# An antibody Fv against the head-tail adaptor of bacteriophage SPP1

A phenylalanine on a strand of the bacteriophage SPP1 head-tail adaptor gave this site its character: an aromatic ring set among acidic and polar neighbours. The binder was an antibody Fv, with a heavy and a light variable domain. Every structure and outcome described here came from computational prediction, and none was measured at the bench.

Target sequence: MGARTNFHFQQGENFFTLYSHWGGDSKIQDLANAIAKAKPRWADEGYAARIIVSQLIGNDWDSETGYGLYADETGGEESYQYTLVNFNDNTVTVGQDTHSFQDFCNYHLGATV

Starting design: VH: QVQLVQSGAEVKKPGSSVKVSCKASGGSSRIRSISWVRQAPGQGLEWMGWINSKRGKENYAQKFQGRVIITADESSNTAYMELNSLKSEDTAVYYCAKEYPVLRPDLRITFELYFYIWGQGTMVTVSS VL: DIVLTQTPLSLPVSLGDQASISCRSSQSLLDSDGNTYLHWYLQKPGQSPKLLIYKVSNLYSGVPDRFSGSGSGTDFTLKISRVEAEDLGVYFCSQNDESGPATFGAGTKLELK

Predicted complex (target, then binder):
């Protein structure tokens, strides 16, 4: 039920996960947009992470449903492609393929970042 | 930044055992894996083994098989290396060293074995 | 097991010199994932080793850009463009794979003439 997915994040040796109940179908596009919005803070893992999370949640920031935020690598059940945002080297992994933030955004947003 | 703090120096007799501790501190970090590396006086570095504490799985260098026991306690964020049947050639500085954790698509955490954090070292002297 | 052979074992220099240290592997270090897990450490007198370069050519955070790494297959090189006093010590290369032992070269001592 739903379009469930997890967005995994890494800061140093720490991981955290944003679970999205409905975000699966637009996952990759939403992630690219969120990373692009965080660009002024790509060198600041704390602010970049907060910007990305808030962009993915969007207008649901005060909703009781739709998202969960979890410490570590465990989130909710999902049926969409694995993603990891790694702030240590500013990369995004989709499945097994890793790209820089810039390349990921350019590819998915038409080189406007 | 995570730091690794090891137990103090030890003087041991041949045939005895030593157990060195390594505690991770700083931030919210925890030991997911750890390696042990030793260095005899004036010599190079020798990898002894490691443990993946989440899986409870150890791998030891062939030279130390049967003599080394590496354990980890996730609740105290501390790893241990025990070396048995000590000989004079076991006189060395013993380091714990932290591998870089990588989250894989199947949600396993694996480790790239470049040691980006090292403990301060523990001198173990074996003499009669 | 994979043997790493470093040359030279001792490298006398003057401050400001270029320095080049070789690490040669008994077999190819190219992993099936396309990475080469060959790393470099510096151990200053009385200190624990510190990571300089990981996966051939990636400078670890805080390492000055006068350090560089290169190579492929079995032959690898660490270079220092202008040696400074803080660079003196013993340099180790290392290699690993997930299922085999990590191994180190015997070390190269960088010392003043």
């Amino acid at each position: 039920m739903g379009a469930r997915t997890n967005f995994h994040f890494q800061q140093g040796e720490n991981f955290f996960t944003l679970y999205s109940h409905w975000g699966g179908d637009s996952k990759i596009q939403d992630l690219a947009n969120a990373i692009a919005k965080a660009k002024p803070r790509w060198a600041d893992e704390g602010y970049a992470a907060r910007i990305i999370v808030s962009q993915l949640i969007g207008n649901d920031w005060d909703s009781e449903t739709g998202y969960g935020l979890y410490a570590d690598e465990t989130g909710g059940e999902e049926s969409y492609q694995y993603t990891l945002v790694n702030f240590n080297d500013n990369t995004v992994t989709v499945g097994q393929d890793t790209h820089s933030f810039q390349d990921f955004c350019n590819y998915h947003l038409g080189a406007t970042v | 930044q995570v730091q690794l703090v090891q137990s103090g120096a030890e003087v041991k007799k041949p045939g005895s055992s030593v157990k060195v501790s390594c505690k991770a501190s700083g931030g919210s970090s925890r030991i997911r894996s750890i390696s042990w590396v030793r260095q005899a006086p004036g010599q190079g570095l020798e990898w002894m083994g490691w443990i993946n504490s989440k899986r409870g799985k150890e791998n030891y260098a062939q030279k130390f098989q049967g003599r080394v026991i590496i354990t980890a306690d996730e609740s105290s964020n501390t790893a241990y290396m025990e070396l048995n049947s000590l000989k004079s050639e076991d006189t060395a500085v013993y380091y714990c060293a932290k591998e870089y954790p990588v989250l894989r698509p199947d949600l396993r955490i694996t480790f790239e074995l470049y040691f980006y954090i090292w403990g301060q070292g523990t001198m173990v002297t074996v003499s009669s | 097991d994979i043997v790493l052979t470093q040359t030279p074992l001792s490298l006398p220099v003057s401050l400001g010199d270029q320095a080049s240290i070789s690490c040669r592997s008994s077999q190819s270090l190219l992993d099936s994932d396309g990475n080469t897990y060959l790393h470099w450490y510096l151990q200053k007198p009385g200190q624990s080793p510190k990571l300089l370069i990981y996966k051939v050519s990636n400078l670890y955070s805080g390492v000055p850009d006068r350090f560089s790494g290169s190579g492929s297959g079995t032959d690898f090189t660490l270079k220092i463009s202008r040696v400074e006093a803080e660079d003196l010590g013993v340099y180790f290369c290392s290699q690993n794979d997930e299922s085999g032992p990590a191994t180190f070269g015997a070390g190269t001592k960088l010392e003043l003439k």

Residues are numbered sequentially along each chain, not by an antibody scheme.

That ring, target Phe15, lay against heavy Pro101, Leu103 and Ile109 of CDR-H3. Around this hydrophobic cluster, heavy Lys98 formed a salt bridge with target Glu13, and heavy Arg30 formed one with target Asp72. Each mutant was compared with the reference, the best design so far, which at first was the starting design.

## 1. Heavy Y114R

Heavy Y114R greatly reduced predicted binding. Heavy Tyr114, in CDR-H3, had made no lasting contact with the target, and with arginine there the Fv could not be placed reliably. The edit exchanged an aromatic ring for a flexible, positively charged side chain, but the contacts did not explain the loss.

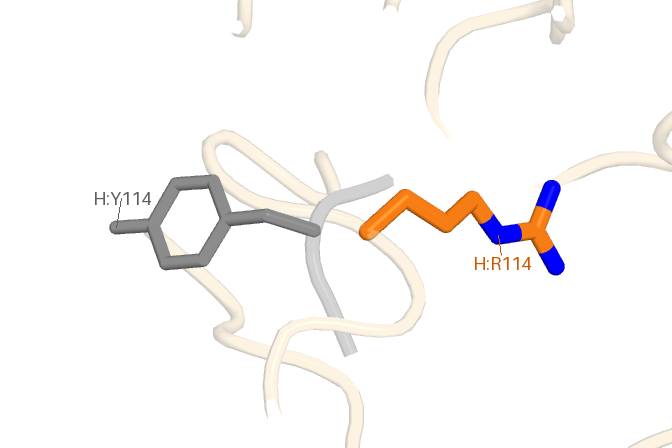
Heavy Y114R, with the old side chain in gray and the new in orange; target residues, blue in the close-ups, are too distant to appear here. The close-ups each come from a single predicted structure, whose polar contacts are dashed; the text follows the consensus of the predictions, so the two can differ.

## 2. Heavy K57T + Y114R

Heavy K57T + Y114R also gave a large predicted loss. Like heavy Tyr114, heavy Lys57 in CDR-H2 had no stable partner on the target, and the mutant's binding geometry was uncertain. Since Y114R alone had already been costly, the effect of the shorter, neutral threonine could not be judged.

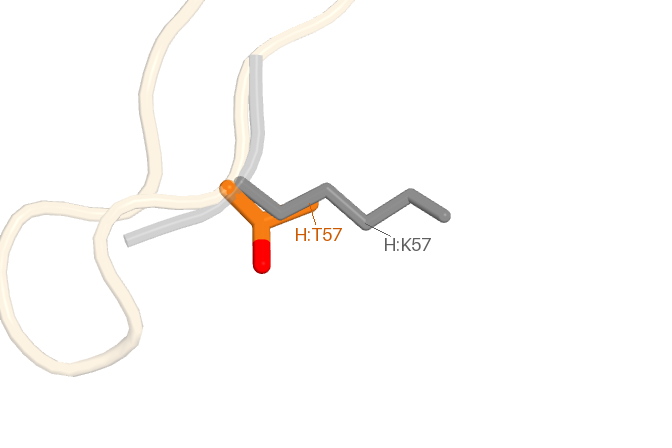
Heavy K57T, with the mutant laid onto the earlier design's pose and no target residue near enough to draw.

## 3. Heavy R32S

Heavy R32S was predicted to weaken binding. Heavy Arg32, in CDR-H1, had only grazed target Glu13, Phe15 and Glu73, and the serine mutant yielded no dependable model of the complex. A positive charge can attract nearby carboxylates without forming a salt bridge, so the arginine may have contributed more than its light contacts suggested.

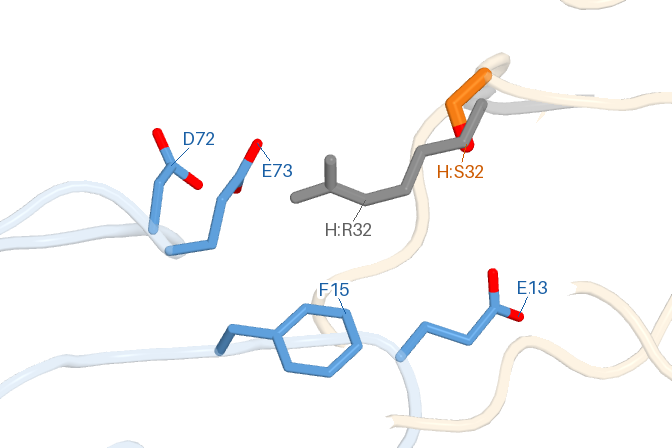
Heavy R32S, overlaid on the earlier pose beside target Glu13, Phe15, Asp72 and Glu73.

## 4. Heavy R32M

With heavy R32M, the modelled interface again deteriorated. Methionine kept much of arginine's length but none of its charge, and the complex was too uncertain to show new contacts. With both a small polar residue and a long nonpolar one falling short, the likely missing feature was the charged group near target Glu13 and Glu73.

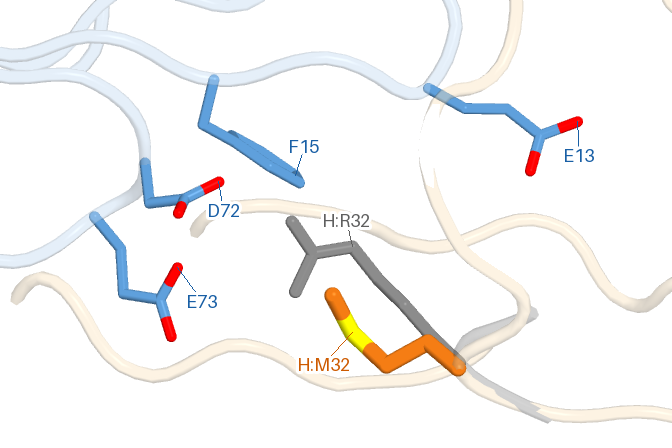
Heavy R32M, overlaid on the earlier pose with target Glu13, Phe15, Asp72 and Glu73.

## 5. Heavy Y100H + L107Y

Predicted binding was sharply reduced by heavy Y100H + L107Y. In the reference CDR-H3, Tyr100 had rested against target Asn88 and hydrogen-bonded to it, while heavy Leu107 lay against target His8. The mutant had no trustworthy placement. Histidine may have been too short to stand in for tyrosine, or the new tyrosine too bulky for leucine's space, but the paired edits could not be separated.

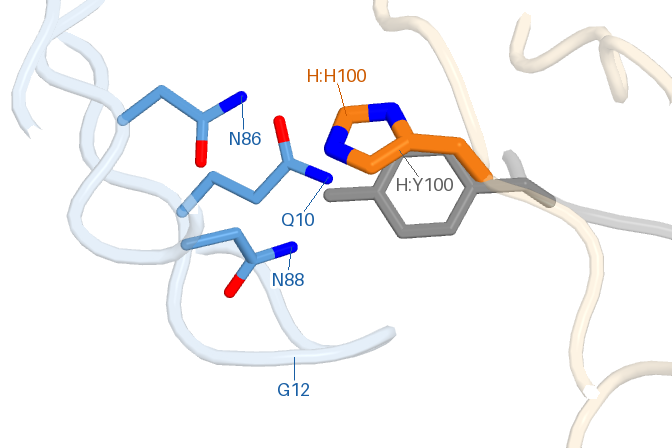
Heavy Y100H near target Gln10, Gly12, Asn86 and Asn88.

## 6. Heavy S28L

Heavy S28L brought a predicted loss. Heavy Ser28, in CDR-H1, had formed a hydrogen bond with target Asn14, whereas the leucine's contacts could not be established. Leucine has no hydroxyl and takes up more room, so it was probably a poorer neighbour for that polar amide.

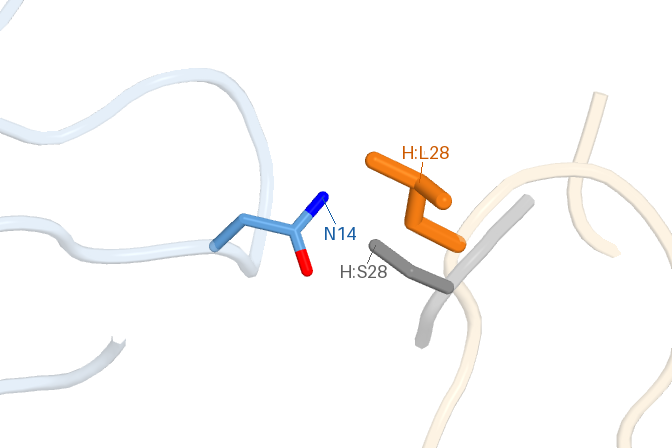
Heavy S28L, superimposed on the earlier pose next to target Asn14.

## 7. Heavy E99G + light P101G

Heavy E99G + light P101G improved predicted binding, and this mutant became the reference. Neither heavy Glu99 in CDR-H3 nor light Pro101 in CDR-L3 had held a steady contact. Afterwards, heavy Gly99 just brushed target Glu13, and light Gly101 still had no partner.

The larger change was a shift in how the Fv sat. Heavy Arg32 gained a hydrogen bond to target Asn14, and heavy Lys54 and Arg55 formed salt bridges with target Asp72. Hydrogen bonds from heavy Tyr100 to target Asn88 and from heavy Tyr116 to target Glu13 disappeared. The glycines may have let the loops settle differently, and removing a negative charge may have suited the acidic site, but neither edit could be credited alone.

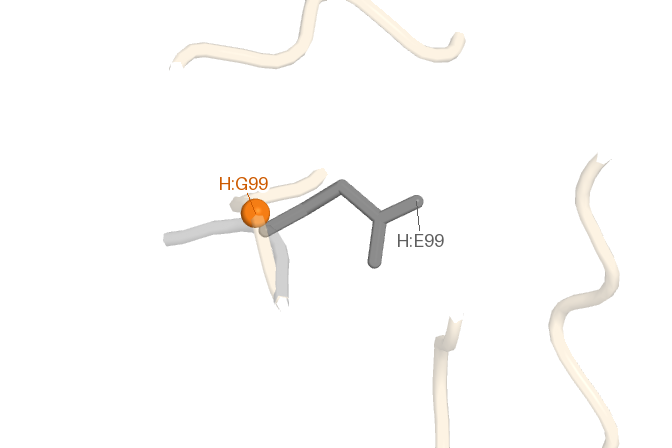
Heavy E99G, with the old binder laid onto the new pose and no target residue close enough to show.

## 8. Light G100E

Light G100E gave a predicted gain and was carried into the reference. At this CDR-L3 position, neither glycine nor glutamate made persistent contact with the target, so the contacts offered no explanation. An indirect effect on loop shape was possible, since glutamate allows the backbone less freedom than glycine.

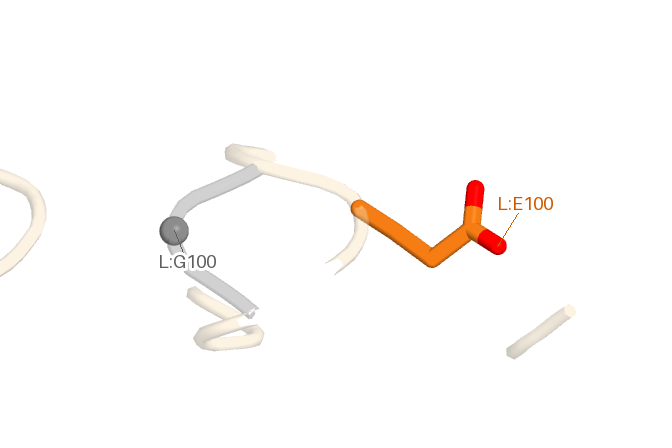
Light G100E, with the old binder overlaid on the new pose and no target residue within drawing range.

## 9. Light D33E

The modelled interface deteriorated with light D33E. Light Asp33, in CDR-L1, had skimmed target Gln96, Asp97 and Thr98, whereas glutamate kept only a faint contact with Gln96. Light Asn35 also lost its hydrogen bond to target Thr98, and light Tyr54 lost its packing against target Asp89. Because the charge was the same, the extra length may have disturbed the fit of the light chain.

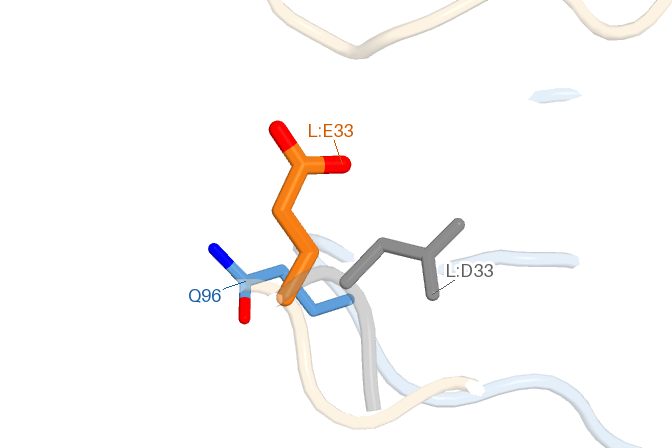
Light D33E near target Gln96, with the old binder laid onto the new pose.

## 10. Light D33Y

Light D33Y likewise reduced predicted binding. Tyrosine packed against target Gln96, but aspartate's glancing contacts with target Asp97 and Thr98 were gone, as was the hydrogen bond from light Asn35 to target Thr98. Both replacements were larger than aspartate, which suggested that a compact side chain fitted best here.

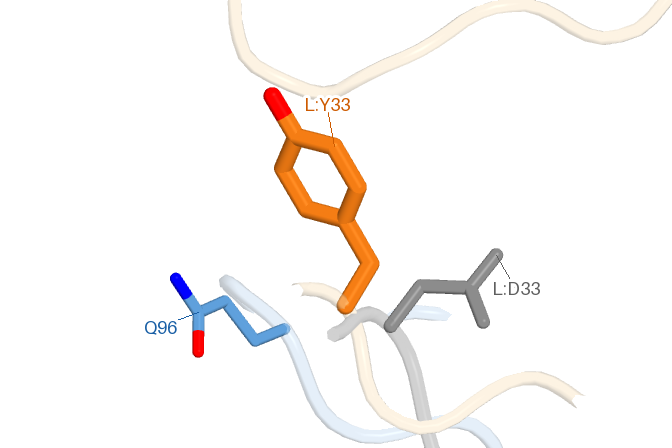
Light D33Y beside target Gln96.

## 11. Heavy Y100F + L107G

Heavy Y100F + L107G was predicted to weaken binding severely. Heavy Tyr100 had been lying against target Gly12 and Asn88, and heavy Leu107 against target His8. The edits removed the tyrosine's hydroxyl and the whole leucine side chain, and no reliable complex emerged. Together with mutant 5, this suggested that at least one of these residues was important, without revealing which.

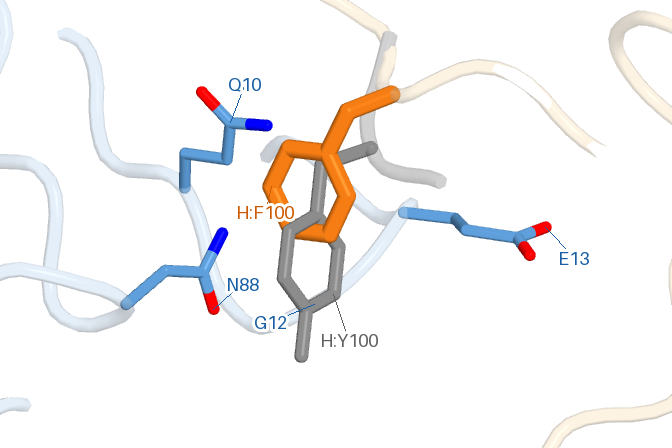
Heavy Y100F with target Gln10, Gly12, Glu13 and Asn88.

## 12. Heavy P101R

A large predicted loss followed heavy P101R. Heavy Pro101 had nestled against target Glu13 and Phe15 and made a backbone hydrogen bond to target Gln10. With arginine, the Fv's position was unresolved. Proline's compact ring probably supplied both a close fit and a constrained CDR-H3 backbone, which a long cationic side chain could not replace even beside a glutamate.

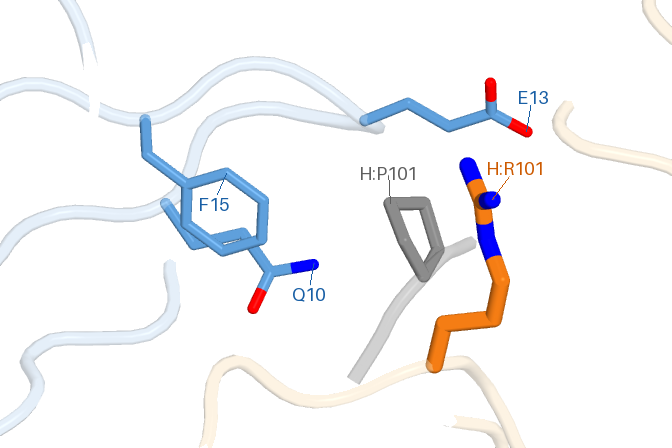
Heavy P101R among target Gln10, Glu13 and Phe15.

## 13. Heavy D106F

Heavy D106F made the modelled interface deteriorate greatly. Heavy Asp106 had no regular contact with the target, and the mutant could not be positioned with confidence, so contacts did not account for the result. The aspartate sat between heavy Pro105 and Leu107, which met target Tyr82 and His8 respectively, and it may have supported the shape of that stretch of CDR-H3.

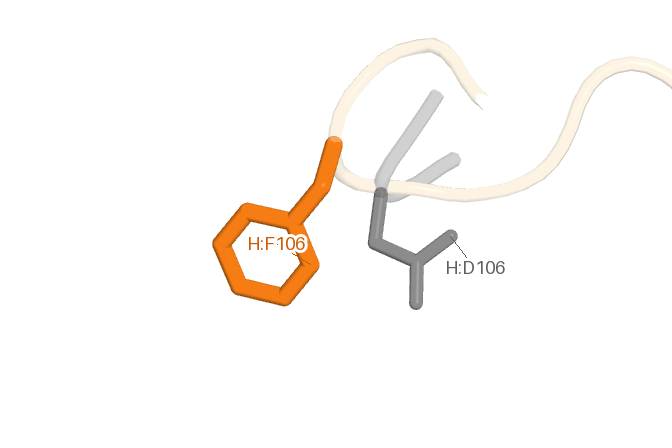
Heavy D106F, with no target residue near enough to be drawn.

## 14. Heavy Y114R

Made on the current reference, heavy Y114R was predicted to strengthen binding, and it was kept. Heavy Tyr114 had by now come into slight contact with target Asn88, and the arginine instead formed a salt bridge with target Asp89. Heavy Leu107 also gained packing against target Tyr82. Light Asn35 lost its hydrogen bond to target Thr98, so that bond was not essential to a predicted gain.

The same edit had caused a large predicted loss in mutant 1. The backgrounds differed only by the edits from mutants 7 and 8, and the shifted pose had plausibly brought target Asp89 within the arginine's reach.

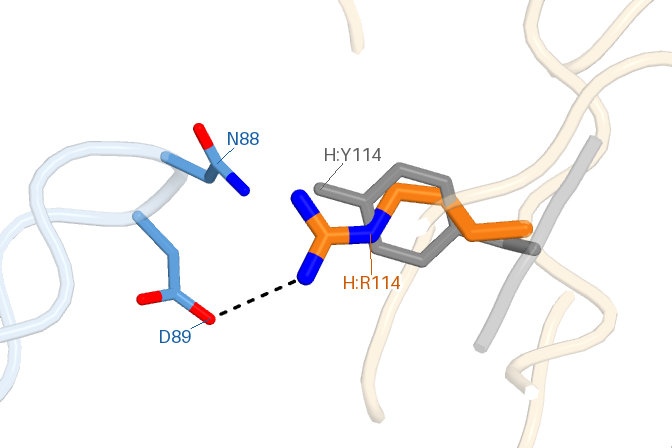
Heavy Y114R alongside target Asn88 and Asp89.

## The final design and what the target favored

Mutant 14 was the best design overall, with a confidently modelled interface and a large predicted gain over the start. It carried heavy E99G + Y114R and light G100E + P101G.

Final design: VH: QVQLVQSGAEVKKPGSSVKVSCKASGGSSRIRSISWVRQAPGQGLEWMGWINSKRGKENYAQKFQGRVIITADESSNTAYMELNSLKSEDTAVYYCAKGYPVLRPDLRITFELRFYIWGQGTMVTVSS VL: DIVLTQTPLSLPVSLGDQASISCRSSQSLLDSDGNTYLHWYLQKPGQSPKLLIYKVSNLYSGVPDRFSGSGSGTDFTLKISRVEAEDLGVYFCSQNDESEGATFGAGTKLELK

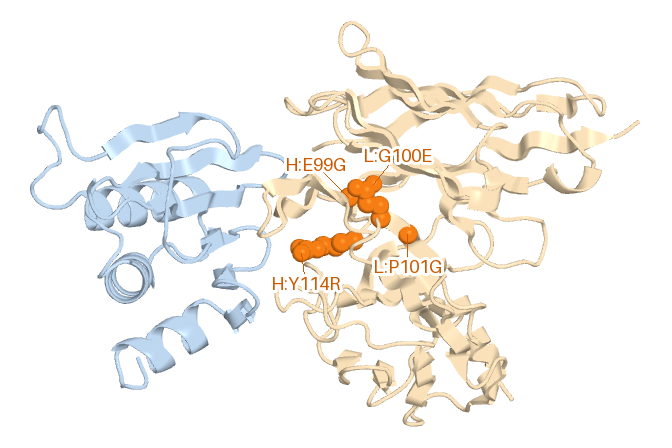
The final complex, with the target in pale blue, the binder in pale orange and side chains that differ from the start as orange spheres.

The predictions favored a hydrophobic CDR-H3 core. Heavy Pro101, Leu103 and Ile109 covered target Phe15, while heavy Pro105 and Leu107 met target Tyr82, and the aromatic heavy Tyr100 lay against target Gly12 and Asn88. Of these, only Pro101 was edited alone, so the case for the others rested on contacts or paired edits.

Around that core, the predictions favored positive side chains facing the target's carboxylates: heavy Lys98 with target Glu13, heavy Lys54 with target Asp72, heavy Arg55 with target Glu73, and heavy Arg114 and light Lys55 with target Asp89. They also preferred arginine at heavy position 32 and small polar residues at heavy Ser28 and light Asp33.

The changes to avoid were added bulk at those small positions, neutral replacements for heavy Arg32, large side chains in place of heavy Pro101 or Asp106, and joint replacement of heavy Tyr100 and Leu107. Extra positive charge was not enough by itself: heavy Arg114 was favored only after other loop edits, in a pose where it reached an acidic partner.